# Editing a nanobody against a RelE/ParE family toxin

A leucine on an otherwise largely polar helix face is the landmark of this site, with a valine one turn away and glutamates around it. The target is a bacterial RelE/ParE family toxin from a type II toxin-antitoxin system, and the binder is a 122-residue nanobody. All structures and outcomes here are computed predictions, not laboratory measurements.

Target sequence: MKFELKFSVEADLQLEELEQSPDKKAVCKALHKALGYMETNLKHPSLNTHLYSRESGKNGEKVFESYAQNKTPGAYRIFWHYGPVAGAIFILSIVPHP

Starting nanobody: EVQVVESGGGLVQPGGSLRLSCAASGFTIPFSGIVVGWYRQAPGNQHERVAIIAADGSGVYPDSVKGRFTISRDNAKNTGYLQMNSLKSEDTAVYYCATYDALSFIMDDAYWGQGTQVTVSS

Predicted complex (target, then binder):
Amino acid sequence: MKFELKFSVEADLQLEELEQSPDKKAVCKALHKALGYMETNLKHPSLNTHLYSRESGKNGEKVFESYAQNKTPGAYRIFWHYGPVAGAIFILSIVPHP
Amino acid sequence: EVQVVESGGGLVQPGGSLRLSCAASGFTIPFSGIVVGWYRQAPGNQHERVAIIAADGSGVYPDSVKGRFTISRDNAKNTGYLQMNSLKSEDTAVYYCATYDALSFIMDDAYWGQGTQVTVSS
């Protein structure tokens, strides 16, 4: 199944800041790989996707949490929901794992 | 109605400093969920983004201003700021504040101020 990725203004800026950081090249590679999986194979086990019930999208959409660099220190979390357009995934934010 | 108002522009000598303010009101969500950006346009040029601050505080700058300009925000005052130091003549432009819902995916949904003139001249 293939999805079109759309980015919130917030997520777009978070990614841009990472891409401008010389010490984050490995993180950026992992993020691009994870986003590629979300586009082509959303159930890929490396994403380790879970429902994130503490937040909802603007229209009440269920929010999910996926990972880049799962199982490594400095892994990043990707928060997203389906839609609102059919066949789209909306990336809400991209933040480091605490 | 959303309103965005810039202030703090003026005439300054090279090497000087100015602080621009962007006062925003009328949003239906808290200002803490608003992204603030500063853009500039000199005559005959296209708009250039010179700073943008995400809702989480992540700031992005082009090389032309990095280290000289600092974007910040005061969510209690619904205000964004641009501190401009070590100003050069090439910084002369009209500076515009743009505000975005952080969770919007359409950049065309920005609300813009009317601009404030910054002139760096001897």
């Amino acid at each position: 199944m293939k999805f079109e990725l759309k980015f919130s203004v917030e997520a777009d800026l978070q990614l841009e800041e990472l891409e401008q950081s010389p010490d984050k090249k490995a993180v950026c590679k992992a993020l691009h790989k994870a986003l590629g999986y979300m586009e082509t194979n959303l159930k890929h086990p490396s994403l380790n996707t879970h429902l994130y019930s503490r937040e909802s999208g603007k229209n009440g959409e269920k929010v999910f949490e996926s990972y880049a660099q799962n199982k490594t220190p400095g892994a990043y979390r990707i928060f997203w929901h389906y839609g609102p357009v059919a066949g789209a995934i909306f990336i809400l934010s991209i933040v480091p794992h605490p | 109605e959303v309103q965005v108002v810039e202030s703090g522009g003026g005439l300054v000598q090279p090497g000087g400093s100015l602080r621009l303010s962007c006062a925003a009101s009328g949003f239906t969500i808290p200002f803490s969920g608003i992204v603030v950006g500063w853009y500039r346009q000199a005559p005959g040029n296209q708009h250039e983004r010179v700073a943008i601050i995400a809702a989480d505080g992540s700031g992005v700058y082009p090389d032309s201003v990095k280290g000289r300009f600092t974007i910040s925000r005061d969510n209690a005052k619904n205000t964004g700021y641009l501190q401009m130091n070590s100003l050069k003549s090439e910084d002369t432009a009209v500076y515009y504040c743009a505000t975005y819902d952080a969770l919007s995916f359409i950049m065309d949904d920005a609300y813009w101020g009317q601009g404030t003139q910054v002139t760096v001249s001897s």

Numbering is sequential along each chain and follows no antibody scheme. Each variant is built on and compared with the current lead, initially the starting nanobody. Edits are always in the binder.

## Ile52Leu+Tyr100Gly

Ile52Leu+Tyr100Gly ranks far worse than the start. Ile52 in CDR2 rests against target Leu13 and Tyr100 in CDR3 against target Val9, but the variant cannot be placed reliably on the toxin. Leucine shifts a branch point and glycine removes a whole ring, so either could spoil the cover over this hydrophobic pair.

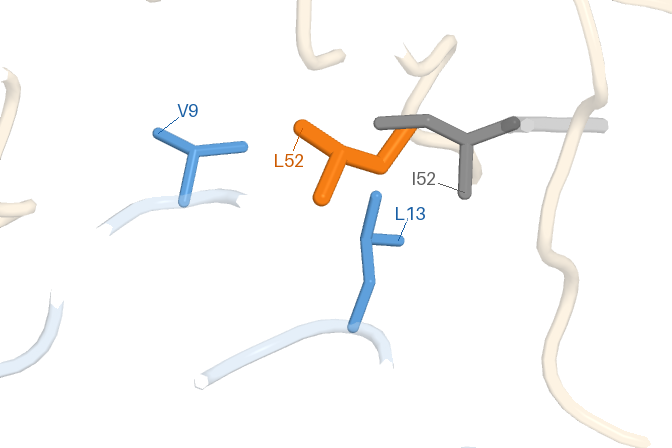
Ile52Leu near target Val9 and Leu13, with the old side chain in gray, the new one in orange and target residues in blue. Dashes in these pictures mark polar contacts in a single prediction; the discussion ignores those that don't recur across predictions.

## Leu103Glu+Phe105Tyr

For Leu103Glu+Phe105Tyr, the predicted effect is strongly negative. In CDR3, Leu103 lies along target Lys58, while Phe105 meets target Lys6 and Phe90. Both replacements add polarity, and the binding mode becomes uncertain. Weaker nonpolar contact is a possible cause, though neither edit can be singled out.

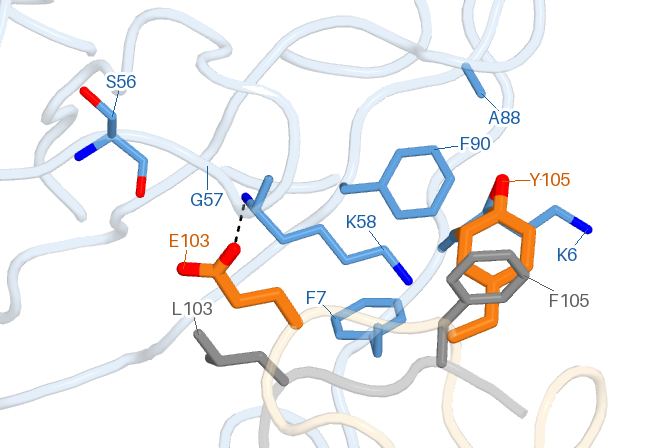
Leu103Glu and Phe105Tyr, with target residues including Lys6, Lys58 and Phe90.

## Val35Ile

Val35Ile is predicted to bind far more weakly. Val35 in CDR1 touches both Val9 and Leu13 of the target, whereas isoleucine yields no dependable complex. The edit keeps the chemistry and adds just one carbon, which suggests there is very little spare room.

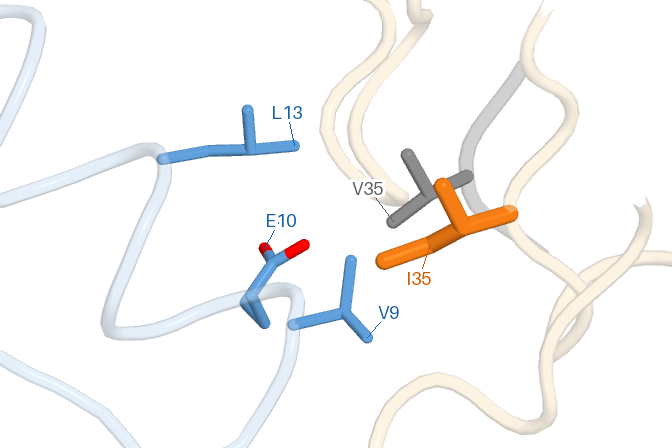
Val35Ile beside target Val9, Glu10 and Leu13.

## Val35Pro

With Val35Pro, the design ranks far worse. Valine's fit against target Val9 and Leu13 gives way to an uncertain placement. Proline is similar in size, but it has a different shape and no backbone NH, so it may distort this part of the nanobody.

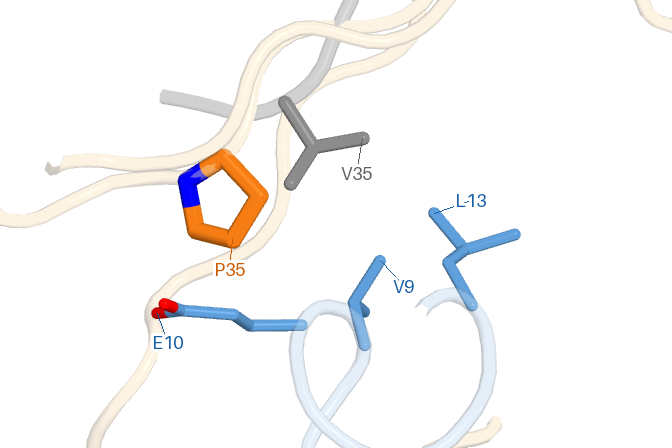
Val35Pro with target Val9, Glu10 and Leu13.

## Asp101Gly

Asp101Gly has a large negative predicted effect. Asp101 in CDR3 forms a salt bridge with Lys58 in a target loop, and the glycine variant has no well-defined binding mode. Losing the charge pair probably matters, and a more flexible CDR3 could add to the cost.

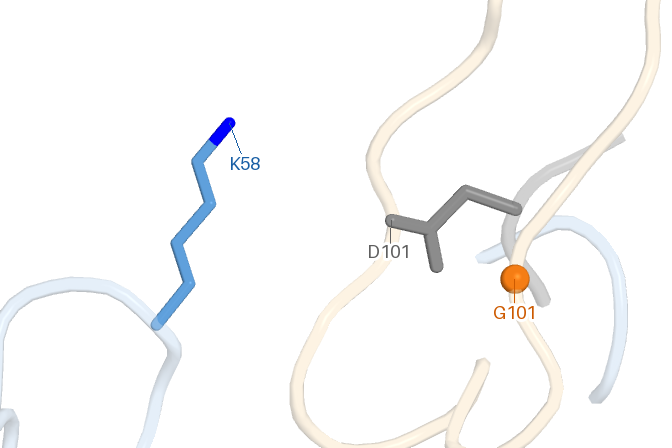
Asp101Gly and target Lys58.

## Ile106Ser

Ile106Ser ranks better and becomes the current lead. Ile106 in CDR3 has no consistent target contact, and serine only grazes target Val9. Next door, however, binder Met107 now reaches target Leu13. The benefit may be indirect, with a small polar residue letting the loop settle over the hydrophobic patch.

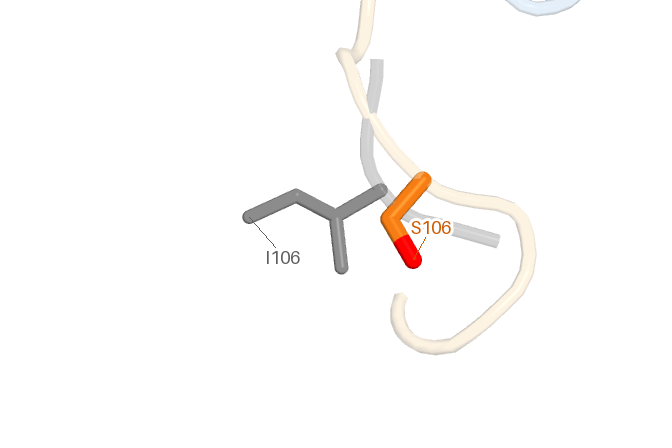
Ile106Ser, with no target residue near enough to be drawn.

## Ala102Met

Ala102Met is predicted to bind more weakly than the current lead. Ala102 in CDR3 makes backbone-to-backbone hydrogen bonds with target Val9 and Glu10 and sits against that glutamate. Methionine keeps all of this, so the contacts do not explain the drop. A long side chain may be awkward where two backbones approach so closely.

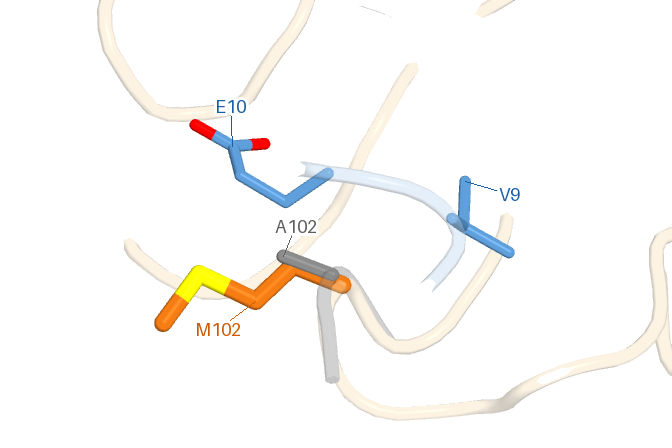
Ala102Met next to target Val9 and Glu10.

## Val60Ala+Ala102Trp

The Val60Ala+Ala102Trp variant ranks far worse. Val60 in CDR2 lies against target Glu16 and Glu17, and Ala102 pairs with the target backbone; afterwards, no trustworthy arrangement emerges. Trimming the valine could leave a gap and tryptophan could crowd the backbone pairing, but their shares are unknown.

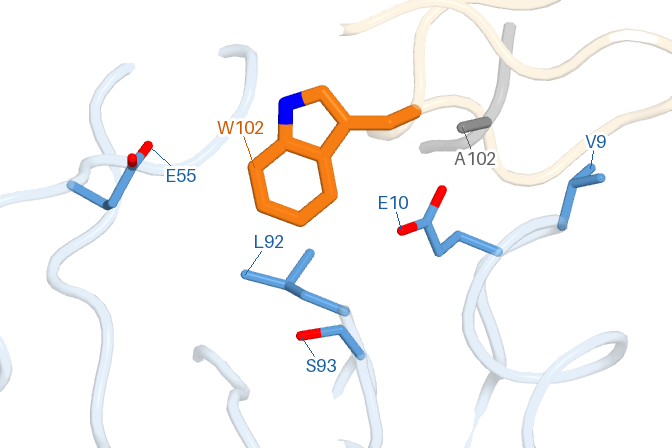
Ala102Trp among target Val9, Glu10, Glu55, Leu92 and Ser93.

## Ile52Phe

The predicted effect of Ile52Phe is strongly negative. Isoleucine contacts target Leu13, while phenylalanine leaves the nanobody without a convincing placement. Hydrophobicity alone seems insufficient here, and a broad, rigid ring probably does not fit the space.

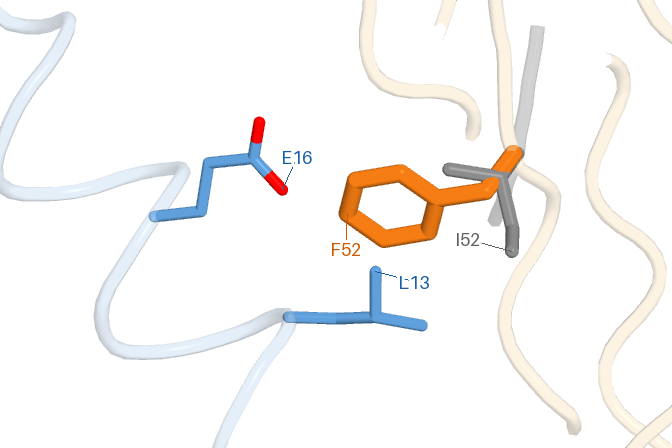
Ile52Phe near target Leu13 and Glu16.

## Ile52Phe+Ala54Tyr

Ile52Phe+Ala54Tyr is predicted to bind much more weakly. Both original CDR2 residues touch target Leu13, and with two rings in their place the complex is uncertain, plausibly through crowding. Tyrosine does not rescue Ile52Phe, but its own effect cannot be read from this pair.

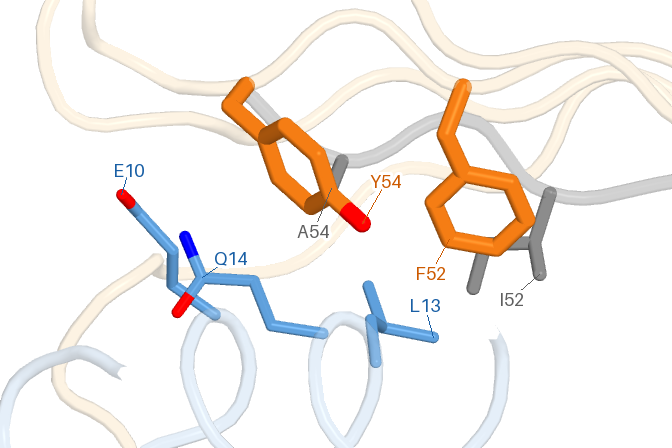
Ile52Phe and Ala54Tyr with target Glu10, Leu13 and Gln14.

## Gly33Arg+Gly59Thr

Gly33Arg+Gly59Thr is predicted to bind more tightly, and both edits join Ile106Ser in the current lead. In CDR2, position 59 goes from brushing target Glu17 to making a backbone hydrogen bond with it. In CDR1, Gly33 has no stable contact, and arginine only skims target Lys58, a like charge. The new hydrogen bond is a plausible contributor, as is stiffening from replacing two glycines, but neither edit is tested alone.

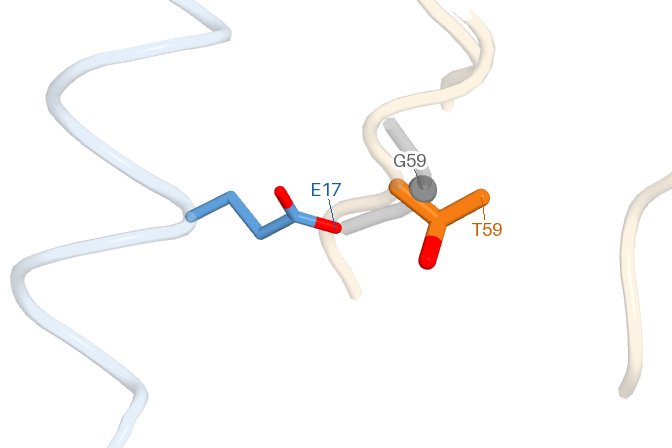
Gly59Thr beside target Glu17.

## Val35Arg

Val35Arg ranks far worse than the current lead. Valine's contacts with target Val9 and Leu13 are nonpolar, and arginine gives no reliable complex, probably because it brings both bulk and charge into that space. Together with isoleucine and proline, this points to a close requirement for valine's shape.

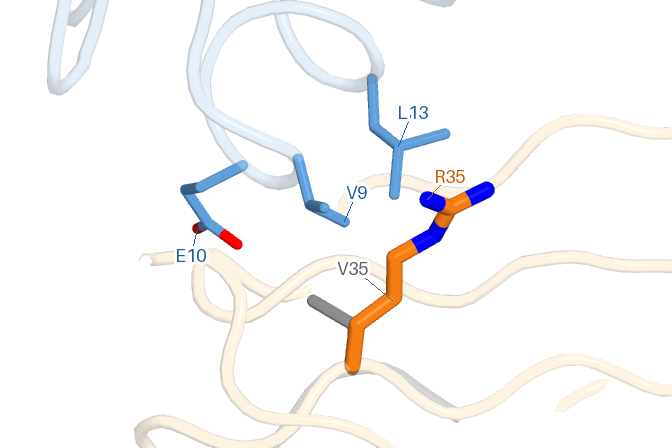
Val35Arg laid onto the earlier design's pose, with target Val9, Glu10 and Leu13.

## Ala102Asp

For Ala102Asp, the predicted effect is large and negative. Alanine sits at the backbone pairing with target Val9 and Glu10, whereas the aspartate variant cannot be positioned with confidence. Repulsion from that glutamate may add to the size penalty suggested by methionine.

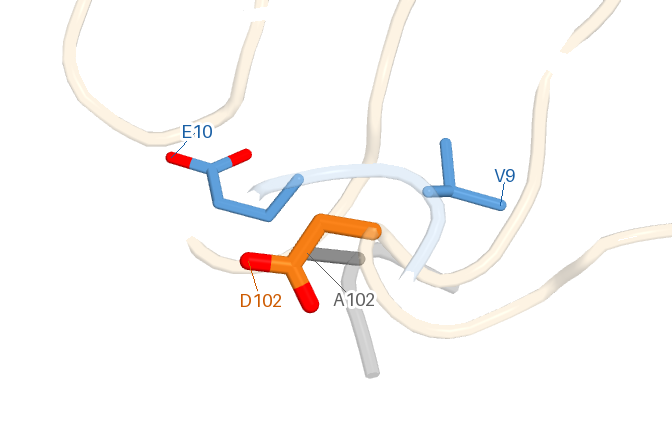
Ala102Asp overlaid on the earlier design's pose, near target Val9 and Glu10.

## Leu103Met

Leu103Met ranks about the same and is not carried forward. In the current lead, Leu103 lightly touches target Ser8, Lys58, Phe90 and Leu92. Methionine instead settles against target Gly57 and Lys58, apparently an even trade between similarly sized nonpolar side chains.

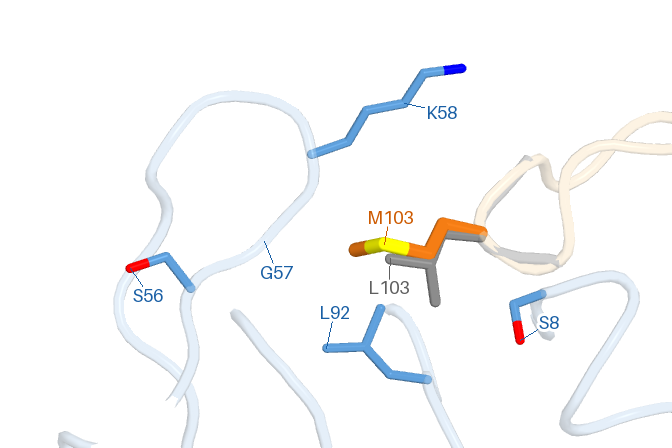
Leu103Met with target Ser8, Ser56, Gly57, Lys58 and Leu92.

## Asp56Glu+Leu103Ile

Asp56Glu+Leu103Ile ranks worse. Asp56 in CDR2 leans on target Gln14 and hydrogen bonds to it. Glutamate loses both interactions, while keeping the backbone hydrogen bond to target Glu10 and staying close to that like charge. Ile103 replaces leucine's light touches with firmer contact at target Lys58 and Leu92. The longer acid may overshoot its glutamine partner, though the isoleucine could also contribute.

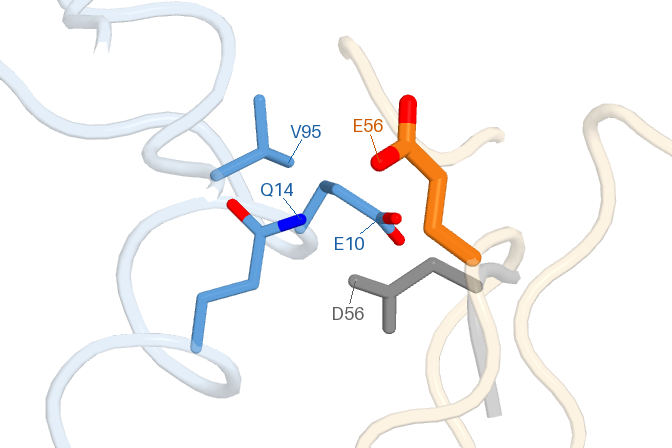
Asp56Glu near target Glu10, Gln14 and Val95.

## Ser58Thr+Phe105Glu

The predicted effect of Ser58Thr+Phe105Glu is positive, and both edits enter the current lead. Glu105 keeps phenylalanine's contact with target Phe90 and also lies along target Lys6, forming a salt bridge. Binder Thr58 in CDR2 stays against target Glu17 but lacks serine's hydrogen bond.

Elsewhere, binder Asp56 no longer leans on target Gln14, and the backbone hydrogen bonds from binder Thr59 to target Glu17 and binder Tyr61 to target Gln20 disappear. The new charge pair may outweigh these losses, but the gain can only be assigned to the two edits together.

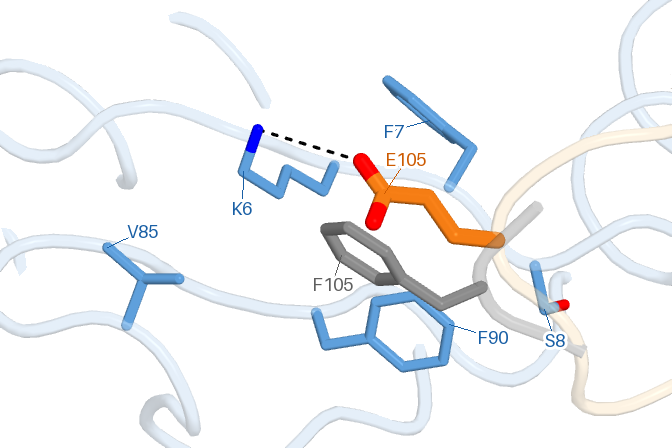
Phe105Glu with target Lys6, Phe7, Ser8, Val85 and Phe90.

## Ala55Tyr+Tyr100Met

Ala55Tyr+Tyr100Met is predicted to bind far more weakly. Tyr55 in CDR2 keeps alanine's backbone hydrogen bond to target Glu10 and also presses against that residue. Met100 touches target Val9, as tyrosine does. Binder Asp56 regains its close fit with target Gln14, but binder Met107 loses target Leu13. Poorer cover of the hydrophobic patch may matter, although these modest changes do not fully explain so large a drop.

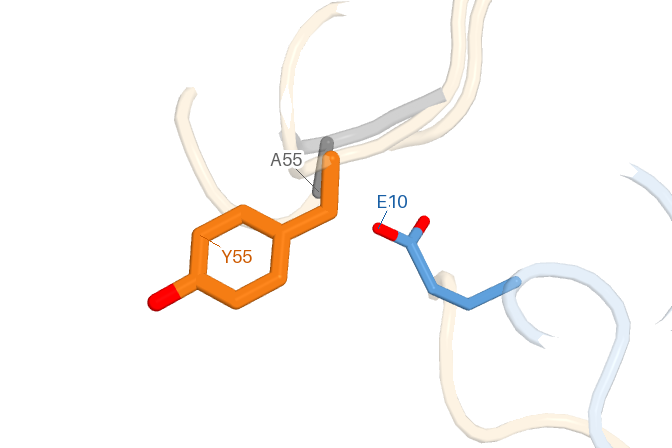
Ala55Tyr beside target Glu10.

## The resulting design

The best design carries Gly33Arg+Ser58Thr+Gly59Thr+Phe105Glu+Ile106Ser. It ranks far better than the start, and its interface is predicted with confidence.

Final sequence: EVQVVESGGGLVQPGGSLRLSCAASGFTIPFSRIVVGWYRQAPGNQHERVAIIAADGTTVYPDSVKGRFTISRDNAKNTGYLQMNSLKSEDTAVYYCATYDALSESMDDAYWGQGTQVTVSS

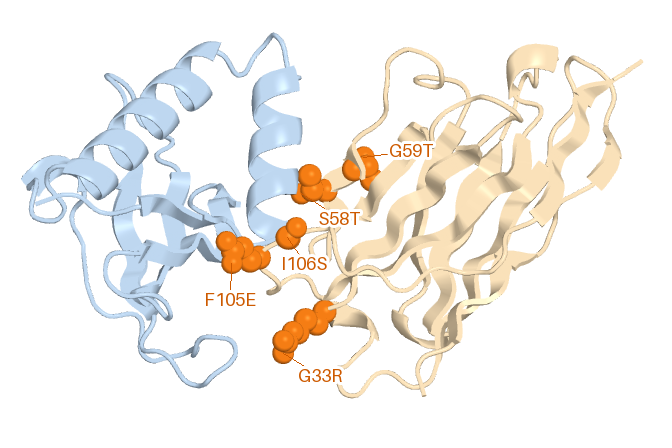
The whole final complex, with the target in pale blue, the binder in pale orange and side chains that differ from the start as orange spheres.

## What this target wants from a binder

The predictions favor a closely fitted nonpolar cover over target Val9 and Leu13, supplied by binder Val35, Ile52, Ala54, Tyr100 and Met107. They disfavor isoleucine, proline or arginine at 35 and phenylalanine at 52. The case for keeping Ala54 and Tyr100 is less direct, since they change only alongside other edits.

In CDR3, Ala102 and Ser104 hydrogen bond to the target backbone, and position 102 fares best small and uncharged. Position 103 accepts leucine or methionine, while 106 favors serine over isoleucine.

Around this core, the favored design pairs opposite charges: binder Asp101 with target Lys58, binder Glu105 with target Lys6, and binder framework Arg49 with target Glu16. Compact CDR2 residues at 55, 56, 58 and 60 line the target's polar helix residues. Overall, the predictions favor keeping those charge pairs and avoiding extra bulk or charge at the hydrophobic center.